# Mutations at the interface of an antibody Fv and a DUF6894 family protein

Target, a DUF6894 family protein from Nitrobacteraceae (possibly a single domain): MTRYFFPLLGGIRLSDDSGIDLPNRGAAIEHAARIARGVAKGTPNYAGPSRFVVVINESGEEVFRAPVQHRN

Starting Fv: VH: QVQLQQSGAEVKKPGSSVKVSCKASGGTFSDSDISWVRQAPGQGLEWMGGIDPDSGTANYAQKFQGRVTITADESTSTAYMELSSLRSEDTAVYYCAQDSPGTYGLAYWGKGTLVTVSS VL: SYVLTQPPSASGTPGQRVAISCSGSNSNINLLGAHWYQQLPGAAPKLLIYSNDKRASGVPDRFSGSNSGTSASLAISRLQSEDEADYYCAAYDVIRLVGVFGGGTKVTVL

A model of the two together, with the target as the first chain:
């Protein structure tokens, strides 16, 4: 279990100060994809080419970005 | 008009499980998420979990993780919430609720199911 | 975890305006919006406002919502006796993929 953080970047910012314990990087990437789909569905105005869910590890390093995209 | 019909009141002993049903009618069951919300006597609303009926993917509040299971049966337009290892503090009215396309809030609510946990 | 804080009570006389605050622990309200529910005594909750400021079908225009930063507000203009109820704000915690309710505000019409 390692802690990962999922801030949203581009446009409106949402920080993630608490993080989530996940078994590995693959699980964190999958979680970021779920967040991105949820934001795109629930906040269509936020979606766009410069909008991302970022995956940050415990060392503060960015290890992945999931784009927030409209489904079509 | 969408209607959510919940199963009847239940009395349970500590340590047992309860499974509450929520049947949707008058709309499209799989278009929108179904959420489960409980309310203990004299207390506020507490979100327990939700499910996307189309994919079967469920999410749970941390407090209930490991004790709650939410499922959906699209063929009967019915969602289920099962809460295990019941305690007296689980005595509450359990609501199912559903959003509508484009609303993003819980537009439709069942009447609630009282679950009483006592020895 | 994401927390929504409401005052436990609010009151007004008929015809007045009552406002209820809902303070979030971060700016999640700005992103996904806050929702507001009315619960009359003995009844299931009813959606009033979704996505900060949009009224649900059939809700009178004297109910309005707004948001600013980490905070949302429900206002009831021209307060009426039937508005005496509990009011809950709610938001989706997009990071943890879960819903969150505020603690509720009991509105009394004097």
């Amino acid at each position: 279990m390692t802690r990962y953080f999922f801030p949203l970047l581009g446009g409106i910012r949402l920080s993630d100060d608490s993080g989530i314990d996940l078994p590995n990087r693959g699980a964190a990437i999958e979680h970021a994809a779920r967040i991105a789909r949820g934001v795109a569905k629930g906040t269509p105005n936020y979606a766009g080419p410069s909008r991302f869910v970022v995956v940050i590890n415990e060392s503060g390093e960015e290890v992945f970005r999931a784009p927030v995209q409209h489904r079509n | 008009q969408v209607q959510l019909q919940q199963s009847g009141a239940e009395v349970k002993k500590p340590g047992s499980s309860v499974k509450v049903s929520c049947k949707a009618s008058g709309g499209t069951f799989s278009d929108s998420d179904i959420s489960w919300v409980r309310q203990a006597p004299g207390q506020g609303l507490e979100w327990m979990g939700g499910i996307d009926p189309d994919s079967g993917t469920a999410n749970y509040a941390q407090k209930f993780q490991g004790r709650v299971t939410i499922t959906a049966d699209e063929s009967t337009s019915t969602a289920y919430m099962e809460l295990s290892s019941l305690r007296s503090e689980d005595t509450a009215v359990y609501y199912c609720a559903q959003d509508s396309p484009g609303t993003y809030g819980l537009a439709y609510w069942g009447k609630g199911t009282l679950v009483t946990v006592s020895s | 975890s994401y927390v929504l804080t409401q005052p436990p009570s609010a009151s007004g006389t008929p015809g007045q305006r009552v406002a209820i605050s809902c303070s979030g622990s971060n700016s999640n309200i700005n992103l996904l919006g806050a929702h507001w529910y009315q619960q009359l005594p003995g009844a299931a909750p009813k959606l009033l406002i979704y996505s900060n400021d949009k009224r649900a079908s059939g809700v009178p225009d004297r109910f309005s919502g707004s948001n600013s930063g980490t905070s949302a507000s429900l206002a009831i203009s021209r307060l009426q006796s039937e508005d005496e109820a509990d009011y809950y704000c709610a938001a989706y915690d997009v990071i943890r993929l879960v819903g969150v309710f505020g603690g509720g505000t009991k509105v009394t019409v004097l």

The site comprised a helical stretch (target H31 to V39), the loop following it, and a neighboring region that included target F6, L14, D16 and I20. Light-chain CDR-L3 spanned the helix and that neighboring region, while light-chain L32 and heavy-chain Y104 rested on the loop around target G42. Residues were numbered sequentially along each chain, without an antibody numbering scheme.

All structures and effects were computed, by comparing modelled interfaces, and none was measured. Each trial was compared with the parent sequence, the best design up to that point, and mutations were carried forward only where stated.

## CDR-L3, CDR-L1 and the heavy-chain periphery

In trial 1, heavy-chain D33->F with light-chain I95->V and L97->I appeared to hurt predicted binding. Heavy-chain D33 in CDR-H1 had grazed target K41, whereas phenylalanine found no stable partner. In CDR-L3, V95 packed against target F6 and D16 instead of F6 and L14, and I97 kept the leucine's helix contacts. Reduced nonpolar packing or the lost charge near K41 may have contributed.

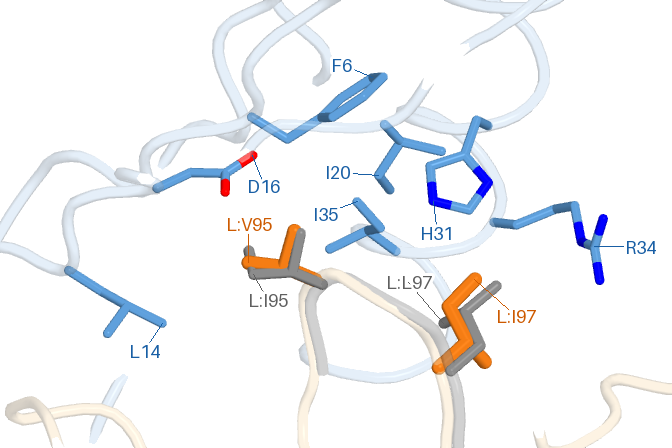
Light-chain I95->V and L97->I near target F6, L14, H31 and I35, with old side chains gray, new ones orange and target residues blue. Dashes in these pictures mark polar contacts in a single prediction; a bond that most other predictions lack is treated as absent in the text.

When heavy-chain D54->E was introduced in trial 2, predicted binding stayed about the same. The CDR-H2 aspartate had no persistent target contact, and the longer glutamate only brushed target R71, consistent with a peripheral position.

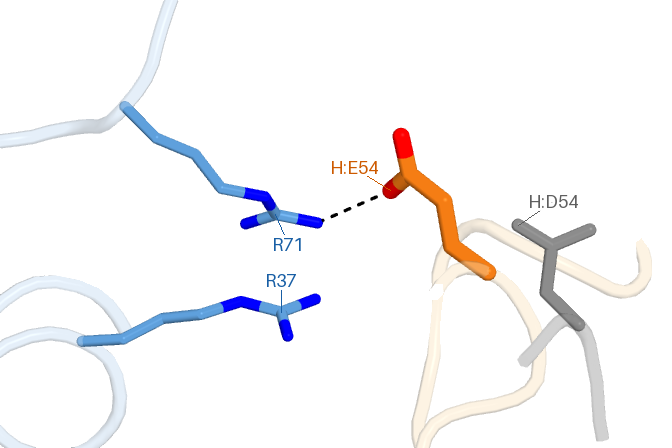
Heavy-chain D54->E with target R37 and R71.

After light-chain S27->G, L31->E and I95->V in trial 3, modelled binding moved sharply downward. In CDR-L1, S27 had lightly touched target L14, and L31 had skimmed target L8, L14, T43 and Y46. The mutant could not be placed reliably, so its contacts were unknown. A carboxylate beside this largely nonpolar patch was one plausible liability.

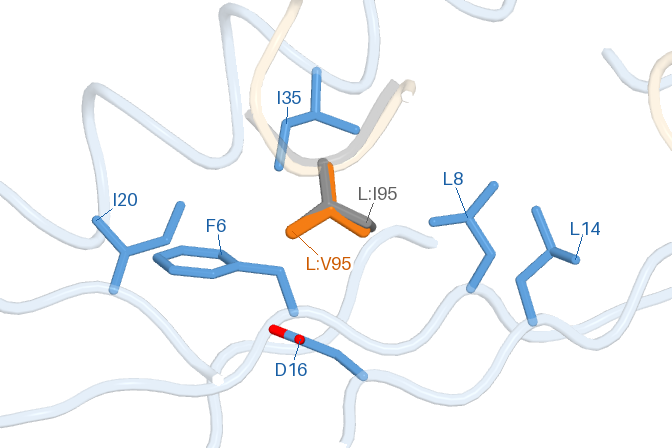
Light-chain I95->V with target F6, L14, D16 and I35.

In trial 4, light-chain L31->F appeared to help predicted binding. Where leucine had made only glancing contacts, phenylalanine packed against target L8, L14, V39 and Y46. The larger ring probably covered nonpolar surface that leucine had left partly exposed. This mutant became the parent sequence.

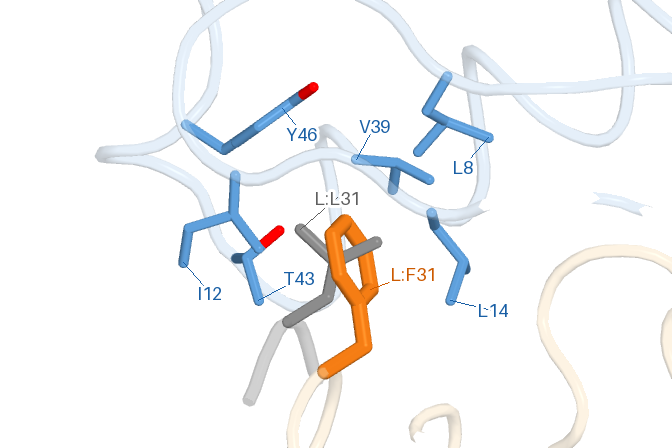
Light-chain L31->F among target L8, L14, V39 and Y46.

With heavy-chain Y104->F and light-chain N28->D and I95->V in trial 5, binding was predicted to weaken. Heavy-chain Y104 in CDR-H3 had hydrogen-bonded to the backbone of target G38, a bond absent with phenylalanine, which lacks the hydroxyl. Light-chain N28 had packed on target L14, but aspartate merely grazed S15. Light-chain V95 retained the isoleucine's contacts, making the other mutations the more visible suspects.

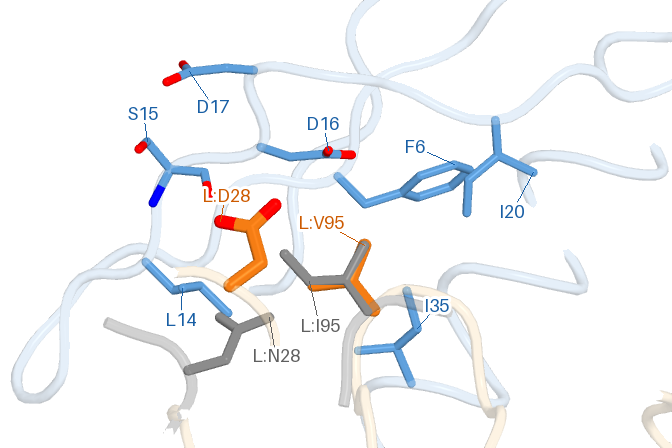
Light-chain I95->V and N28->D near target L14, S15 and D16.

## CDR-H3 and the target's nonpolar surface

Following heavy-chain T57->R and G102->D with light-chain I95->N in trial 6, predicted binding fell steeply. Heavy-chain T57 had packed on target R34; arginine added a hydrogen bond to H31 but brought like charge close to R34. Heavy-chain D102 lost the glycine's faint contact with target K41. Light-chain N95 bonded to the backbone of target F6 but ceased packing on L14.

The parent sequence's salt bridge between heavy-chain D33 and target K41 also disappeared, as did light-chain packing on target V39 and T43. The new hydrogen bonds evidently did not offset the combined costs.

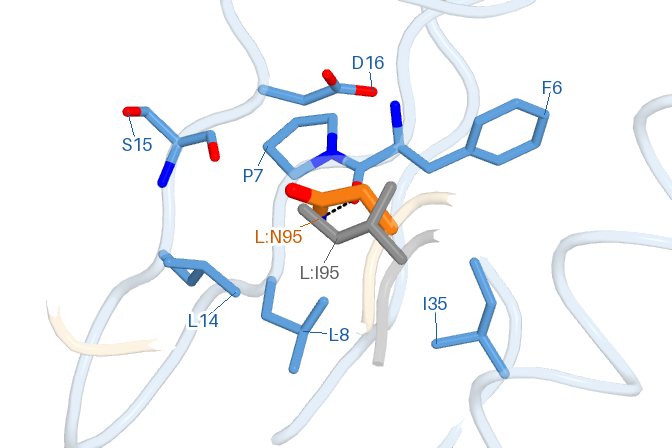
Light-chain I95->N with target F6, L14 and D16.

In trial 7, heavy-chain G102->E appeared detrimental to predicted binding. Although the glycine had lain beside target K41, glutamate formed no lasting contact, and the salt bridge from heavy-chain D33 to K41 was lost. Light-chain F31 gained packing on target T43. Adding a side chain may have disturbed CDR-H3, since glycine permits backbone shapes that other residues disfavor.

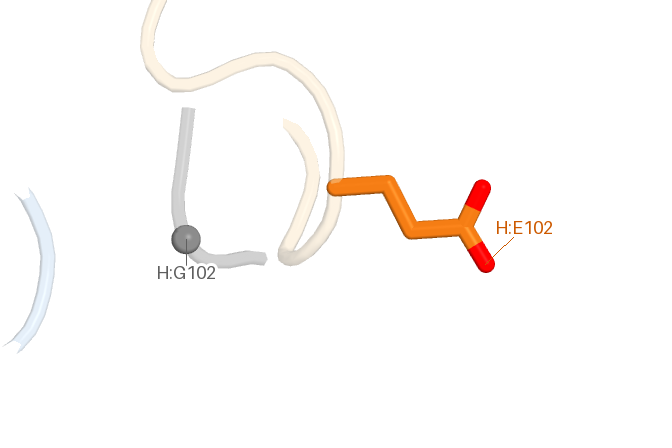
Heavy-chain G102->E, with the old binder laid onto the new pose and no target residue close enough to draw.

When heavy-chain D31->S and G102->V were combined with light-chain F31->G in trial 8, binding was predicted to weaken greatly. Both heavy-chain positions lost their marginal contact with target K41. Without the ring, light-chain position 31 only brushed target L14, presumably leaving the nonpolar patch uncovered.

Packing on target R34, G42 and L14 diminished elsewhere. A new salt bridge (heavy-chain D52 to target K41) and hydrogen bond (light-chain N26 to target S15) did not compensate.

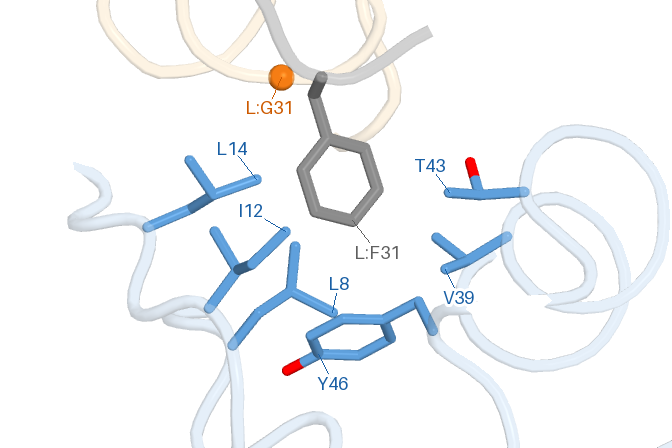
Light-chain F31->G beside target L8, L14, V39 and Y46.

After heavy-chain T57->Q and Y104->T with light-chain F31->G in trial 9, modelled binding moved downward. Heavy-chain Q57 added a hydrogen bond to target R34, and light-chain N26 again bonded to S15. However, heavy-chain T104 lost the tyrosine's bond to target G38 and its packing on K41 and G42, and light-chain G31 again gave up the ring's contacts. CDR-L3 also lost packing on target L14 and I20. Removing aromatic bulk probably outweighed the polar gains.

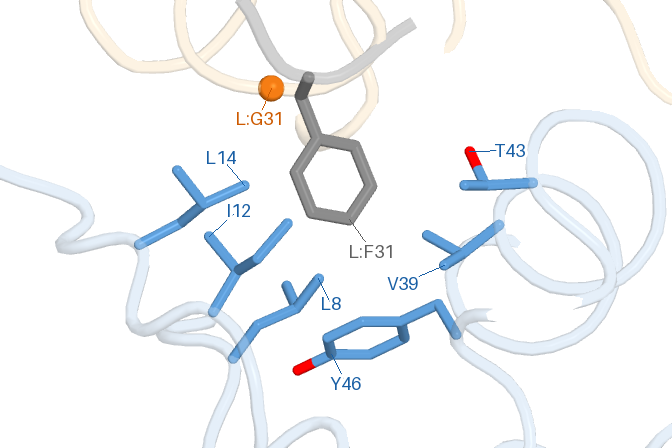
Light-chain F31->G with target L8, I12, L14, V39 and Y46.

In trial 10, heavy-chain G102->I appeared to impair predicted binding. The glycine's light touch on target K41 vanished, and isoleucine gained no partner. So small a contact change explained little, but the similar result with glutamate suggested that a side chain was unwelcome here, whether charged or nonpolar.

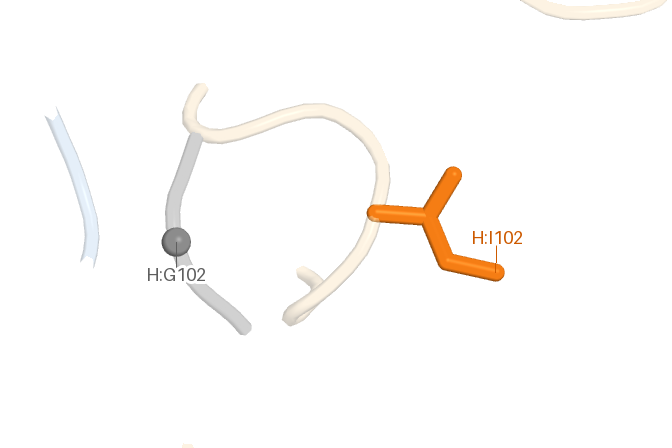
Heavy-chain G102->I, with the old binder laid onto the new pose and no target residue near enough to show.

With light-chain I95->T in trial 11, binding was predicted to become much weaker. Threonine kept the backbone hydrogen bond to target H31 but lost the packing on L14 and D16, and neighboring light-chain V94 came away from target V39. This single mutation suggested that the isoleucine's nonpolar bulk helped seat CDR-L3.

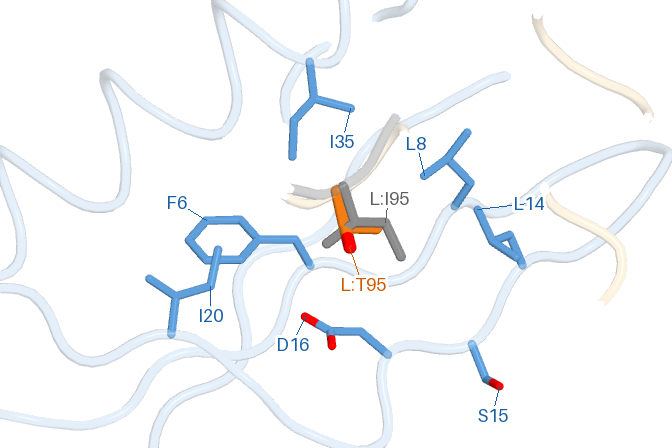
Light-chain I95->T near target F6, L14, D16 and I35.

## The target's K41 to Y46 loop and adjoining contacts

Following heavy-chain D54->E with light-chain F31->V and L32->Y in trial 12, predicted binding moved upward. Light-chain L32 had packed on target G42 and T43; tyrosine extended this to P44 and Y46 and hydrogen-bonded to the P44 backbone. Light-chain V31 packed on target I12 and Y46, relinquishing L8, L14 and V39. Heavy-chain G102 gained a backbone-to-backbone hydrogen bond with target T43, and heavy-chain D52 a salt bridge with K41, while heavy-chain Y104 stopped packing on G42.

Heavy-chain E54 made no stable contact and had been neutral alone, so the light-chain pair was the likelier source of the gain, although neither member was tested separately. All three mutations were carried into the new parent sequence.

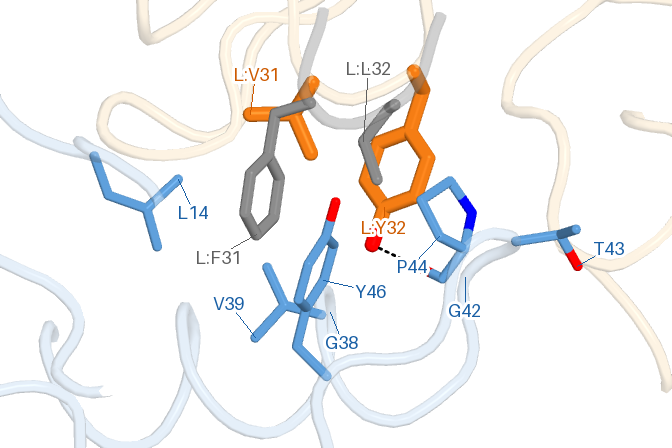
Light-chain F31->V and L32->Y with target G42, T43, P44 and Y46.

In trial 13, heavy-chain G102->Y and Y104->T with light-chain V31->F appeared to hurt predicted binding. The heavy-chain positions lost their hydrogen bonds to the backbone of target T43 and G38, respectively. Light-chain F31 packed on target L8 and V39 instead of I12 and Y46, and light-chain Y32 lost packing on P44. The earlier benefit of phenylalanine may have depended on its neighbors, or been masked by the CDR-H3 mutations.

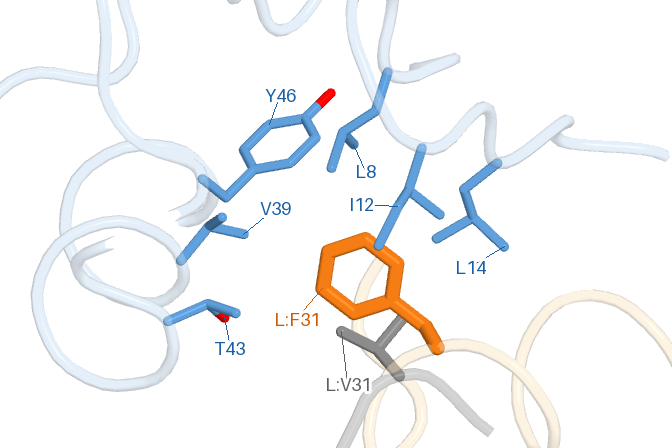
Light-chain V31->F among target L8, I12, V39 and Y46.

When heavy-chain G105->A and light-chain V31->G and Y32->L were introduced in trial 14, predicted binding weakened. Heavy-chain position 105 had no steady contact before or after. Light-chain G31 only grazed target L14, and L32 no longer engaged P44 or Y46. The heavy-chain D52 salt bridge, the heavy-chain G102 backbone bond and light-chain I95 packing on target L14 also disappeared. Gains at heavy-chain Y104 and light-chain N26 apparently could not replace the hold on the loop.

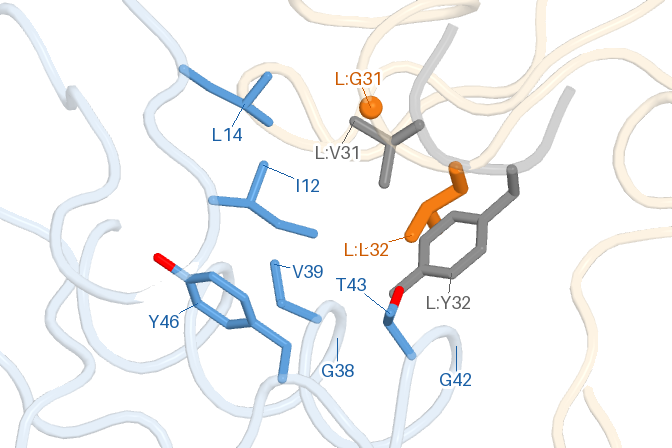
Light-chain Y32->L and V31->G near target I12, G42, T43 and Y46.

After heavy-chain D33->W with light-chain N28->T and L97->Q in trial 15, modelled binding dropped sharply. Heavy-chain D33 had paired with target K41, light-chain N28 had skimmed L14 and S15, and light-chain L97 had packed on H31, R34 and I35. No dependable pose emerged. Removing the acid and placing a polar amide against the helix were both plausible causes.

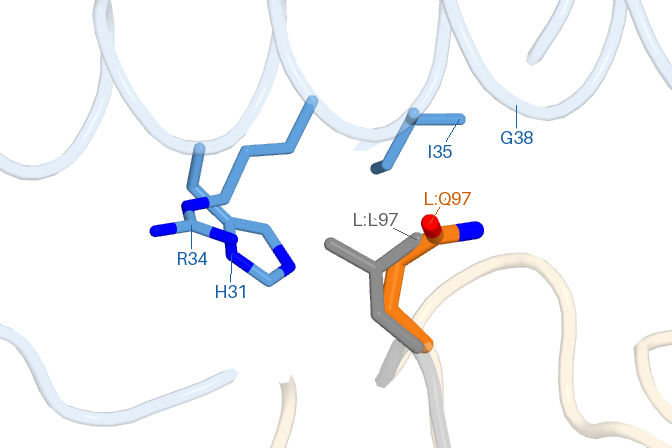
Light-chain L97->Q with target H31, R34, I35 and G38.

In trial 16, heavy-chain G102->Y with light-chain V31->F and Y32->F appeared unfavorable for predicted binding. Heavy-chain Y102 again lacked the bond to target T43. The light-chain rings packed around target V39 and T43, abandoning I12, P44 and Y46, and F32 had no hydroxyl to offer the P44 backbone. Heavy-chain D52 switched from target K41 to R37, and heavy-chain A58 lost its backbone bond to R34. Aromatic bulk apparently did not substitute for these hydrogen bonds.

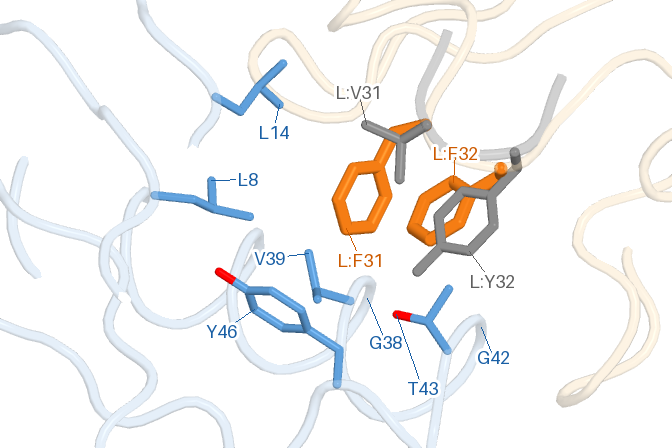
Light-chain Y32->F and V31->F with target L8, V39, G42, T43 and Y46.

With heavy-chain D52->E and N59->E and light-chain R96->T in trial 17, binding was predicted to weaken markedly. Heavy-chain E59 turned a hydrogen bond with target R34 into a salt bridge, but E52 lost the pairing with K41. Light-chain T96 still packed on target I20 but lacked the arginine's salt bridge to D16 and bond to the G19 backbone, probably for want of length and charge. Heavy-chain bonds to target G38 and T43 were also lost, along with light-chain V31 packing on Y46.

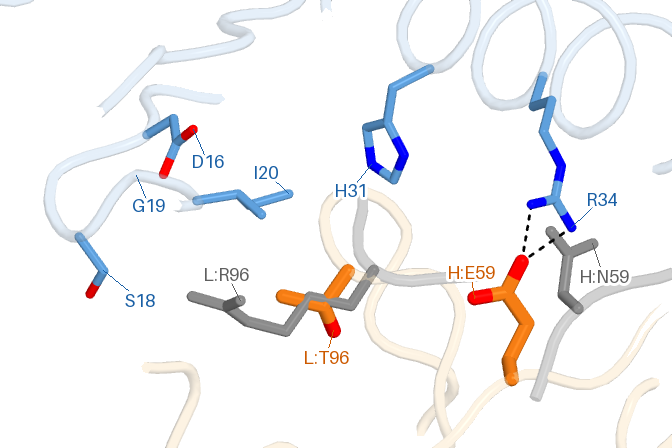
Light-chain R96->T and heavy-chain N59->E with target D16, G19, I20 and R34.

## The interface as a whole

The best design came from trial 12 and differed from the start by heavy-chain D54->E and light-chain L31->V and L32->Y. Its predicted binding was far better than that of the starting Fv, and its interface was modelled with moderate confidence.

Final Fv: VH: QVQLQQSGAEVKKPGSSVKVSCKASGGTFSDSDISWVRQAPGQGLEWMGGIDPESGTANYAQKFQGRVTITADESTSTAYMELSSLRSEDTAVYYCAQDSPGTYGLAYWGKGTLVTVSS VL: SYVLTQPPSASGTPGQRVAISCSGSNSNINVYGAHWYQQLPGAAPKLLIYSNDKRASGVPDRFSGSNSGTSASLAISRLQSEDEADYYCAAYDVIRLVGVFGGGTKVTVL

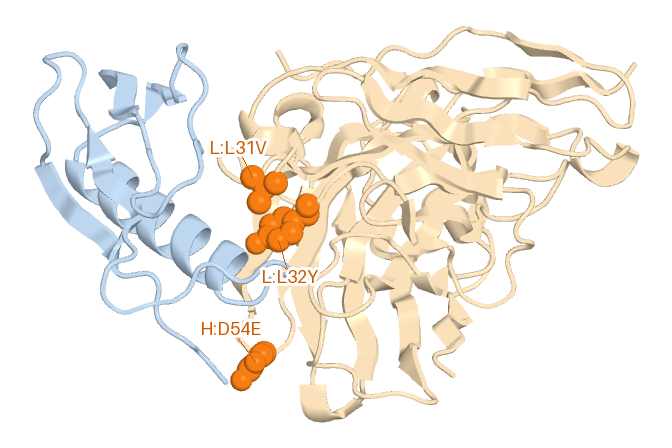
The whole final complex, with the target pale blue, the binder pale orange and side chains that differ from the start as orange spheres.

The predictions favored nonpolar side chains at light-chain I95, against target F6, L14 and I35, and at light-chain L97, against the helix, with light-chain R96 between them reaching target D16. In CDR-L1 they favored a hydrophobic residue at position 31: phenylalanine when position 32 was leucine, and valine in the best design, where Y32 packed along the target loop and bonded to its backbone.

On the heavy chain, they favored aspartates at 33 and 52 facing target K41, glycine at 102 beside T43, and tyrosine at 104 bonding to G38, while T57, A58 and N59 engaged target R34.

The clearest things to avoid, each tested alone, were a small polar residue at light-chain 95 and a bulky or charged side chain at heavy-chain 102. Combined mutations argued less directly against glycine or an acid at light-chain 31, loss of either tyrosine hydroxyl, removal of light-chain R96, and added positive charge beside target R34.